# Reshaping a minibinder for a Methylobacterium DUF1902 protein

The target is a DUF1902 domain-containing protein from Methylobacterium.

Target sequence: MLKFQLRILHRRTTNGGMDTHSEWLTVRTTTEAVAQAEERISQVLAGQAGIGMLSDERDTLIWSVRHDLPKPTDLG

Starting binder sequence: SNSSSEQAVIYMVRLKREVPLPSLRRALSGFPVEVFDVDLDGEPWLLVVAERPLSESEKREIRRKVDRFLEENQ

The predicted pose of the binder on its target:
Amino acid sequence: MLKFQLRILHRRTTNGGMDTHSEWLTVRTTTEAVAQAEERISQVLAGQAGIGMLSDERDTLIWSVRHDLPKPTDLG
Amino acid sequence: SNSSSEQAVIYMVRLKREVPLPSLRRALSGFPVEVFDVDLDGEPWLLVVAERPLSESEKREIRRKVDRFLEENQ
């Protein structure tokens, strides 16, 4: 099993601050880590804009995503 | 080299001390990036996040500018 750290940064709508969330993922493959990370990012952000980051045990960033900001246009 | 050109975070480093973000933002003003000084697990980090997919040339130039900035400020 492989271990990855998922970090999620998101903007709070009520006070303009930035919240961070961190959890570990234990999976068989990097592909599974990305899939779980995408699901968790959607759950944590709950429609808010944010940034997801996935790092290995040595803090090497292996994958990241910008969850779309709530812009006037929904088209990326 | 990962061919996933959709990587959003193009630079991520733990900081040893605070850095003048306005200066870095000015140095990067020609690129479609956002710069964050964020606390991750109690440690200060610098992140540079792409606003759109970037070419390898753009990423290389941005990383070089950030490297130089950090050398001057840490």

All structures and all gains or losses in binding described here are computed predictions, unconfirmed by experiment.

## The binder's sheet and the loop after its first strand

What happens on changing the binder's tryptophan 45 to arginine?

The mutant ranks better and becomes the incumbent, the design that further mutations build on. Trp45, on the fourth strand, has no lasting contact with the target, whereas Arg45 forms a salt bridge with target Asp59. That attraction seems to outweigh the nearby positive charge of target Arg7.

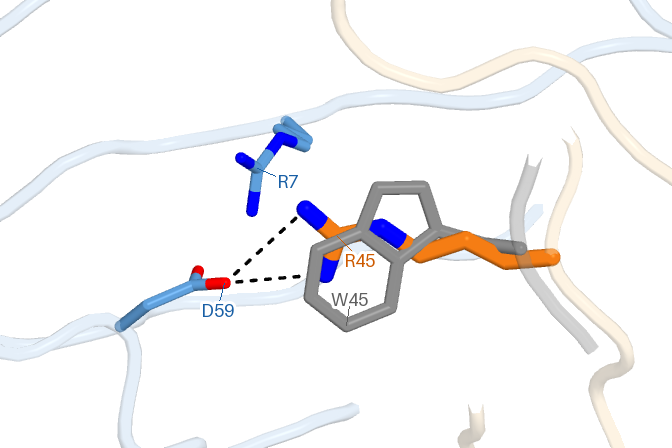
Tryptophan 45 to arginine beside target Arg7 and Asp59, with the old side chain gray, the new one orange and target residues blue. Each close-up shows one of several predicted models, with close polar atoms joined by dashes; a bond that most other predictions lack is treated as absent in the text.

What about valine 9 to leucine with glutamate 18 to alanine?

This pair of loop mutations is predicted to weaken binding. Leu9 keeps valine's backbone hydrogen bond to target Ser64 and still lies against Met53 and Leu61, but no longer packs against Ser64. Binder position 18 stays off the interface, so a poorer fit of leucine is plausible, though not isolated.

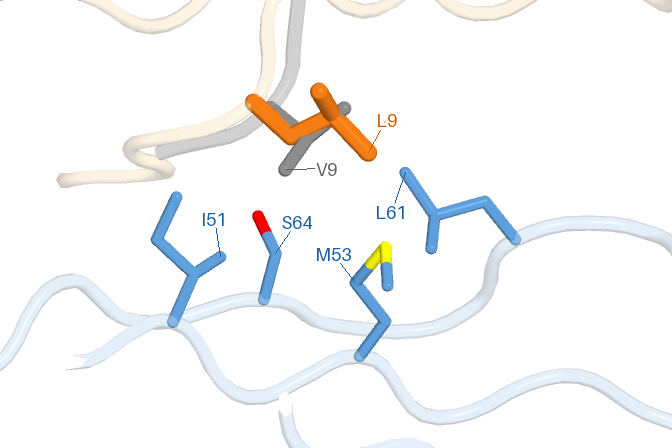
Valine 9 to leucine among target Ile51, Met53, Leu61 and Ser64.

How do arginine 14 to phenylalanine, arginine 45 to glutamate and glutamate 51 to alanine fare?

They rank far worse, and the mutant cannot be placed reliably on the target. In the incumbent, both arginines pair with target Asp59, while Glu51 only grazes target Arg66. Removing both salt bridges and putting a negative charge near Asp59 is a likely cause.

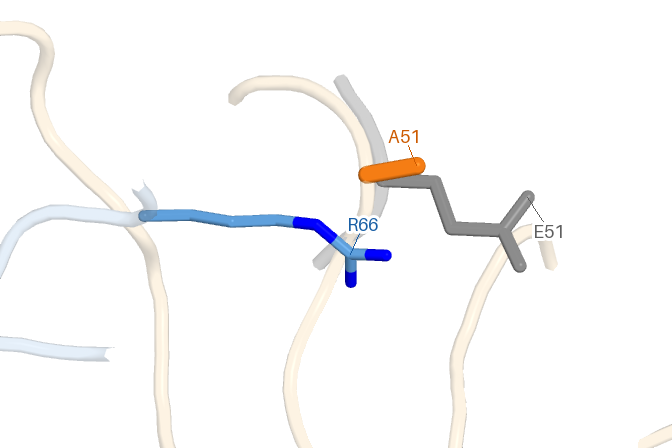
Glutamate 51 to alanine near target Arg66, overlaid on the incumbent's pose.

What comes of glutamine 7 to glutamate plus alanine 8 to glycine?

The result is a predicted loss. In the binder's loop, Ala8 makes a backbone hydrogen bond to target Ser64 and rests against Val65 and Arg66; Gly8 merely brushes them. Binder residue 7 touches the target only lightly either way. Glycine's flexibility may loosen the loop.

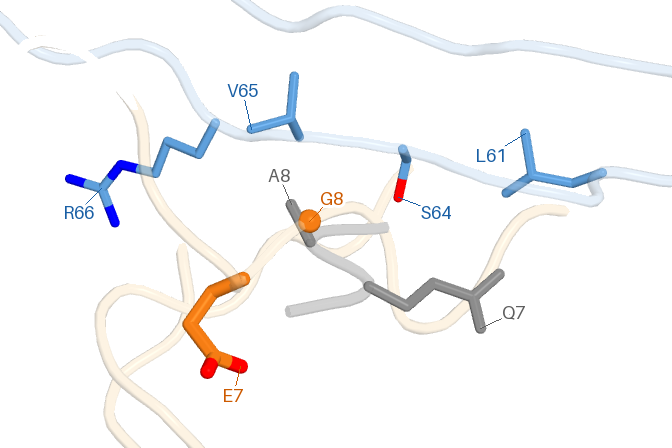
Glutamine 7 to glutamate and alanine 8 to glycine along target Ser64, Val65 and Arg66.

How does the binder take serine 3 to lysine, phenylalanine 36 to methionine and valine 49 to aspartate?

It ranks worse. On the sheet, Met36 keeps phenylalanine's contact with target Ile51 but loses Met18. Asp49 gains a salt bridge to target Arg66, yet sets a charge against the nonpolar Ile51, which may be costly. Binder position 3 makes no stable contact in either design.

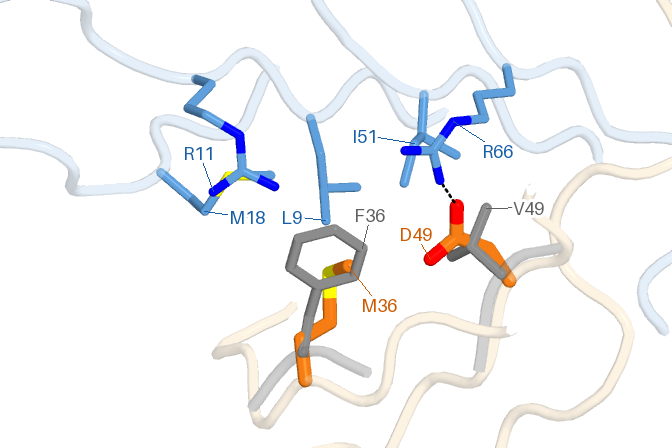
Phenylalanine 36 to methionine and valine 49 to aspartate near target Met18, Ile51 and Arg66.

What of glutamate 6 to aspartate, alanine 8 to tyrosine and glutamate 34 to glutamine?

Together they are expected to hurt. Asp6 still just skims target Ser64, Tyr8 retains alanine's contacts, and Gln34 trades a faint touch on target Arg66 for a hydrogen bond to the Pro70 backbone and packing against Pro72. These contacts do not explain the loss.

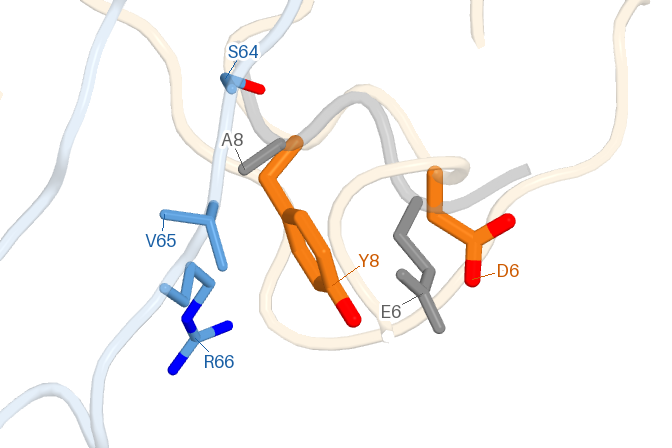
Glutamate 6 to aspartate and alanine 8 to tyrosine beside target Ser64, Val65 and Arg66.

What follows from methionine 12 to glutamate with arginine 45 to isoleucine?

Binding is predicted to weaken. Met12, on the second strand, lightly touches target Met53 and Leu61. Glu12 instead pairs with target Arg7, but binder Asp41 loses its own bridge there, and Ile45 gives up the one to target Asp59. The new pairing apparently cannot cover those losses.

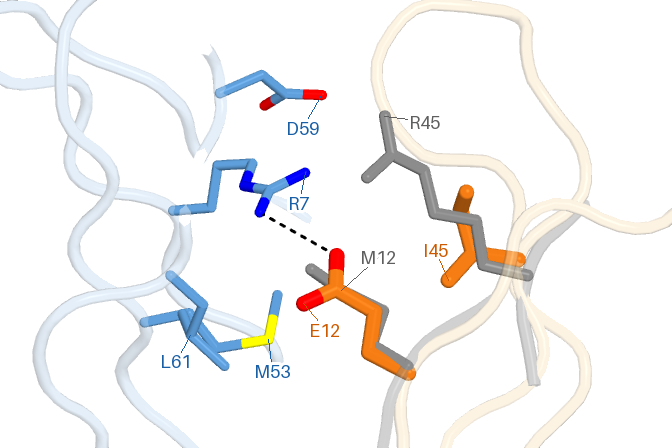
Methionine 12 to glutamate and arginine 45 to isoleucine near target Arg7, Met53, Asp59 and Leu61.

Where do alanine 8 to tryptophan and aspartate 39 to asparagine lead?

This mutant ranks worse, for no reason evident in its contacts. Trp8 has the same partners as alanine, Asn39 still only grazes target Thr20, and binder Val49 even gains contact with target Arg66.

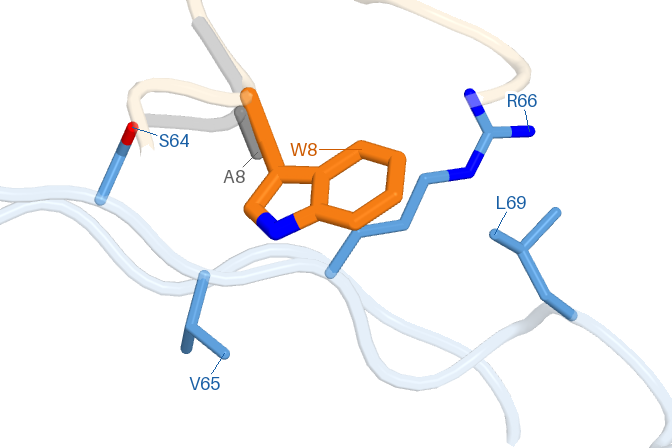
Alanine 8 to tryptophan beside target Ser64, Val65, Arg66 and Leu69.

## The binder's first strand and the charged contacts

What is the effect of serine 5 to valine, glutamine 7 to asparagine and phenylalanine 36 to asparagine?

The combination is predicted to strengthen binding and becomes the incumbent. Unlike Ser5, Val5 bonds backbone to backbone with target Arg66, and binder Ser3 now does so with Asp68. Asn7 replaces glutamine's glancing contacts with hydrogen bonds to target Ser64 and packing against Trp63.

The binder's first strand thus pairs with a target strand. This probably outweighs the packing lost by binder Ala8 and by residue 36, which leaves target Met18 and Ile51, though no single mutation can take the credit.

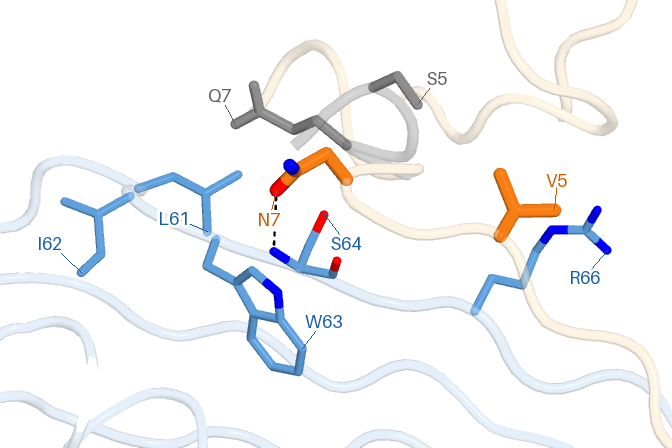
Serine 5 to valine and glutamine 7 to asparagine along target Trp63, Ser64 and Arg66.

How about serine 4 to asparagine with aspartate 41 to alanine?

The pair brings a predicted loss. Asn4 adds a hydrogen bond to its existing neighbor, target His67, but Ala41 forfeits the loop's hydrogen bond to target Gln5 and salt bridge with Arg7. Binder Ser3 and Asn7 also let go of target Asp68 and Trp63, respectively, so the new bond seems poor compensation.

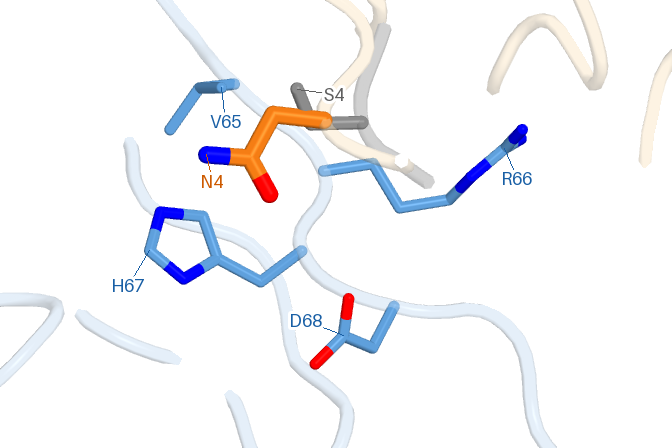
Serine 4 to asparagine near target Val65, Arg66, His67 and Asp68.

What does arginine 14 to alanine do alone?

The ranking is essentially unchanged, and the incumbent keeps Arg14. Alanine removes the second strand's salt bridge to target Asp59, which appears dispensable, perhaps because binder Arg45 still pairs with that aspartate.

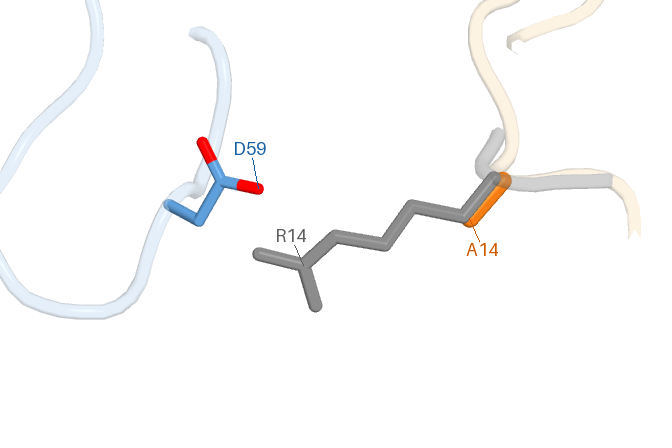
Arginine 14 to alanine beside target Asp59.

How do valine 5 to methionine, glutamate 6 to aspartate and aspartate 41 to asparagine compare with the incumbent?

They rank worse. Met5 preserves the backbone bond to target Arg66, but the shorter Asp6 loses glutamate's hydrogen bond and packing with target Trp63 while staying near the like-charged Glu38. Neutral Asn41 hydrogen-bonds to target Gln5 and Arg7 without the salt bridge. Either loss could matter.

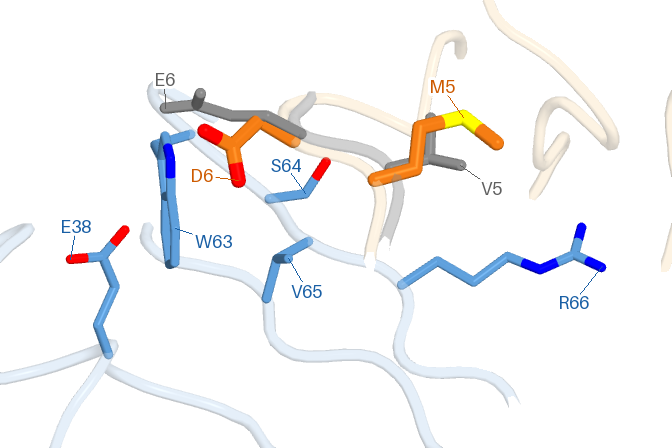
Valine 5 to methionine and glutamate 6 to aspartate near target Glu38, Trp63 and Arg66.

## The nonpolar patch and the target strand around Arg66

What results from methionine 12 to glutamine with asparagine 36 to phenylalanine?

A predicted gain makes this mutant the incumbent. Where Asn36 had no steady partner, the restored Phe36 covers target Met18 and Ile51, and binder Glu34 gains a salt bridge with target Arg66. Gln12 touches target Leu61 more lightly than methionine did. Burying nonpolar surface under the ring is the likelier explanation, although the mutations are not tested separately.

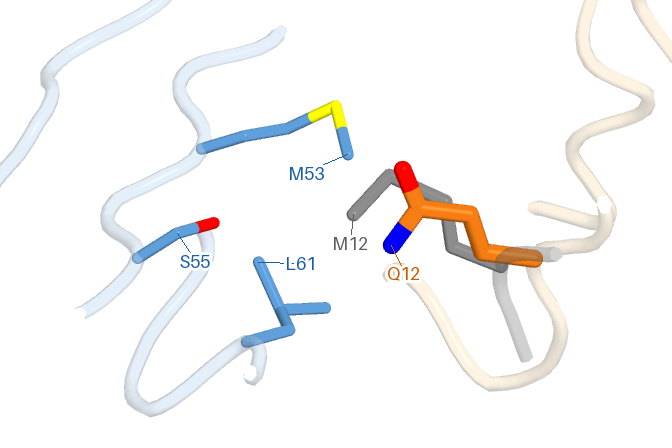
Methionine 12 to glutamine near target Met53, Ser55 and Leu61.

And serine 3 to lysine, valine 5 to glutamate and glutamate 34 to aspartate?

These are expected to hurt. The first strand's backbone bonds survive, but binder Glu6 and Asn7 lose contacts with target Trp63. On the third strand, Glu34 bridges target Arg11 and Arg66, whereas Asp34 reaches only Arg66, so the shorter side chain may contribute.

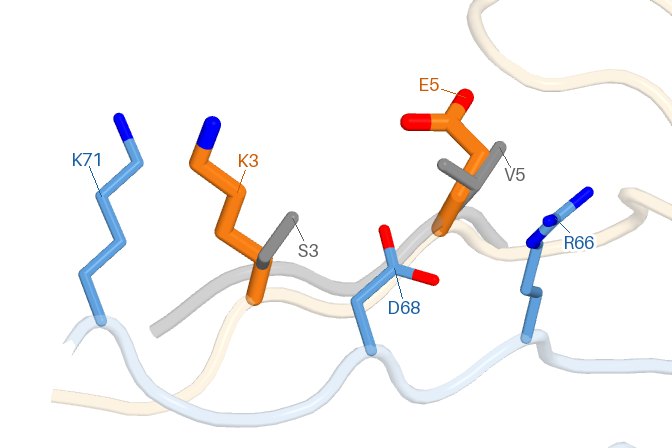
Serine 3 to lysine and valine 5 to glutamate beside target Arg66, Asp68 and Lys71.

What happens with valine 9 to alanine and valine 49 to proline?

The predicted loss is large, and no trustworthy binding arrangement emerges. Val9 normally nestles against target Met53, Leu61 and Ser64, and Val49 against target Ile51 and Arg66. Alanine would fill less space, and proline, which lacks a backbone amide hydrogen, may disrupt the fourth strand.

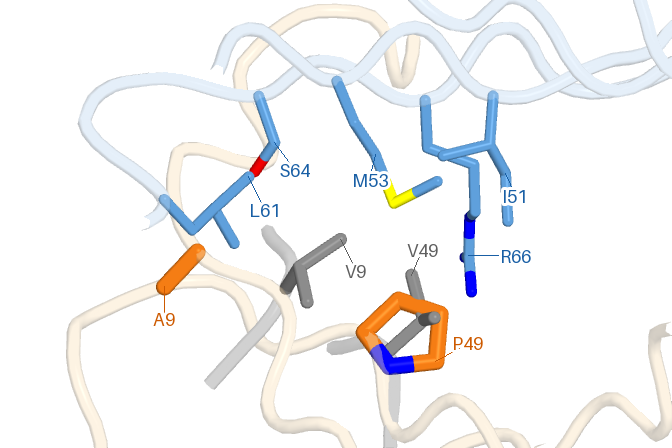
Valine 9 to alanine and valine 49 to proline near target Ile51, Met53, Leu61 and Arg66.

How does valine 5 to isoleucine fare?

It ranks about level, so Val5 stays. Ile5 keeps the backbone bond to target Arg66 and adds packing there, while binder Asn7 slips away from target Trp63. These changes may cancel.

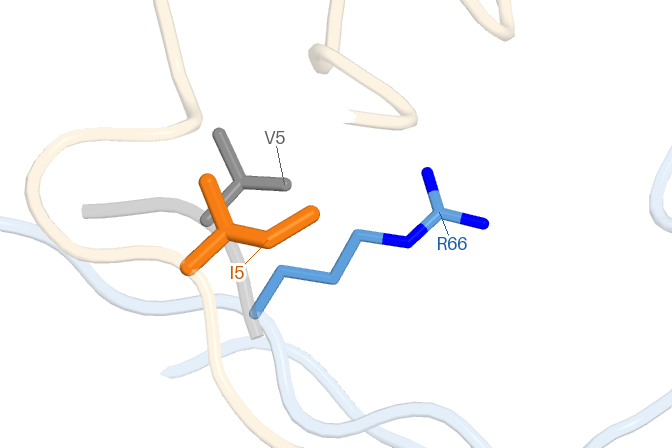
Valine 5 to isoleucine beside target Arg66.

What about valine 5 to glutamate with leucine 47 to tyrosine?

The mutant ranks worse. Glu5 holds the backbone bond, and Tyr47, on the fourth strand, reaches target Leu9 as well as leucine's partner, Met53. However, binder Glu6 and Asn7 lose contacts with target Trp63, and binder Glu34 loses its bridge to target Arg66, which may outweigh the added contacts.

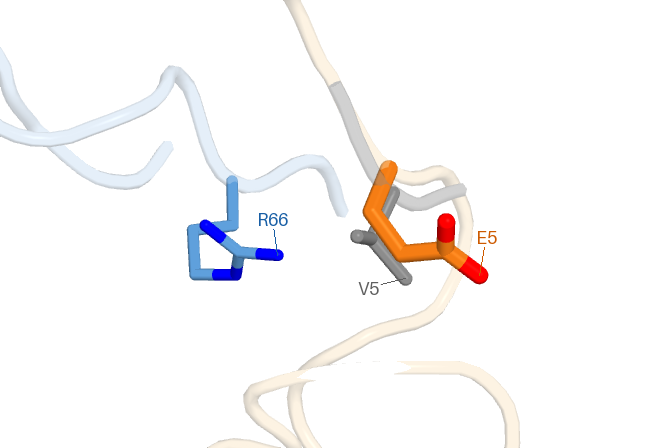
Valine 5 to glutamate beside target Arg66.

What comes of serine 3 to glycine with aspartate 37 to glutamine?

Predicted binding hardly moves, and the incumbent stands. Gly3 keeps the backbone bond to target Asp68, which requires no side chain, and binder position 37 has no lasting target contact in either form.

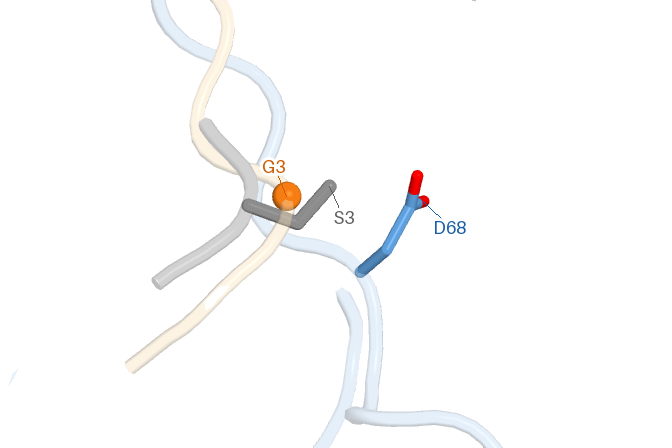
Serine 3 to glycine beside target Asp68.

## The whole interface

The best design ranks far better than the start and has a confidently predicted interface. It carries serine 5 to valine, glutamine 7 to asparagine, methionine 12 to glutamine and tryptophan 45 to arginine.

Final binder sequence: SNSSVENAVIYQVRLKREVPLPSLRRALSGFPVEVFDVDLDGEPRLLVVAERPLSESEKREIRRKVDRFLEENQ

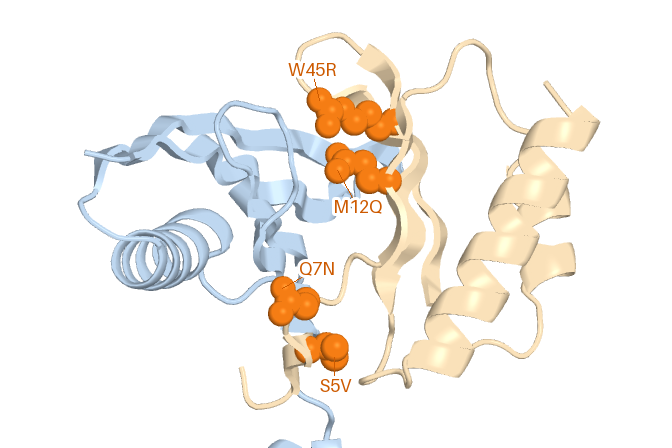
The final complex, with the target pale blue, the binder pale orange and side chains that differ from the start as orange spheres.

What does this target want from a binder?

The predictions favor backbone pairing of binder positions 3, 5 and 7 with target Asp68, Arg66 and Ser64. Serine or glycine serves at 3 and valine or isoleucine at 5, with Glu6 and Asn7 engaging target Trp63, followed by a small Ala8. They also favor nonpolar binder residues (Val9, Phe36, Val38, Leu40, Leu47 and Val49) over the target's patch of Leu9, Met18, Ile51, Met53 and Leu61.

Around that patch, opposite charges are preferred: binder Arg45 for target Asp59, Asp41 for target Arg7, and Glu34 for target Arg11 and Arg66. Binder Arg14 appears optional.

The predictions discourage glycine or bulky aromatics at binder position 8, glutamate at 5, leucine or alanine at 9, aspartate or proline at 49, shortening Glu6, and removing the charge at 41 or 45. Each of these warnings comes from mutants with several changes, so the individual blame remains an inference.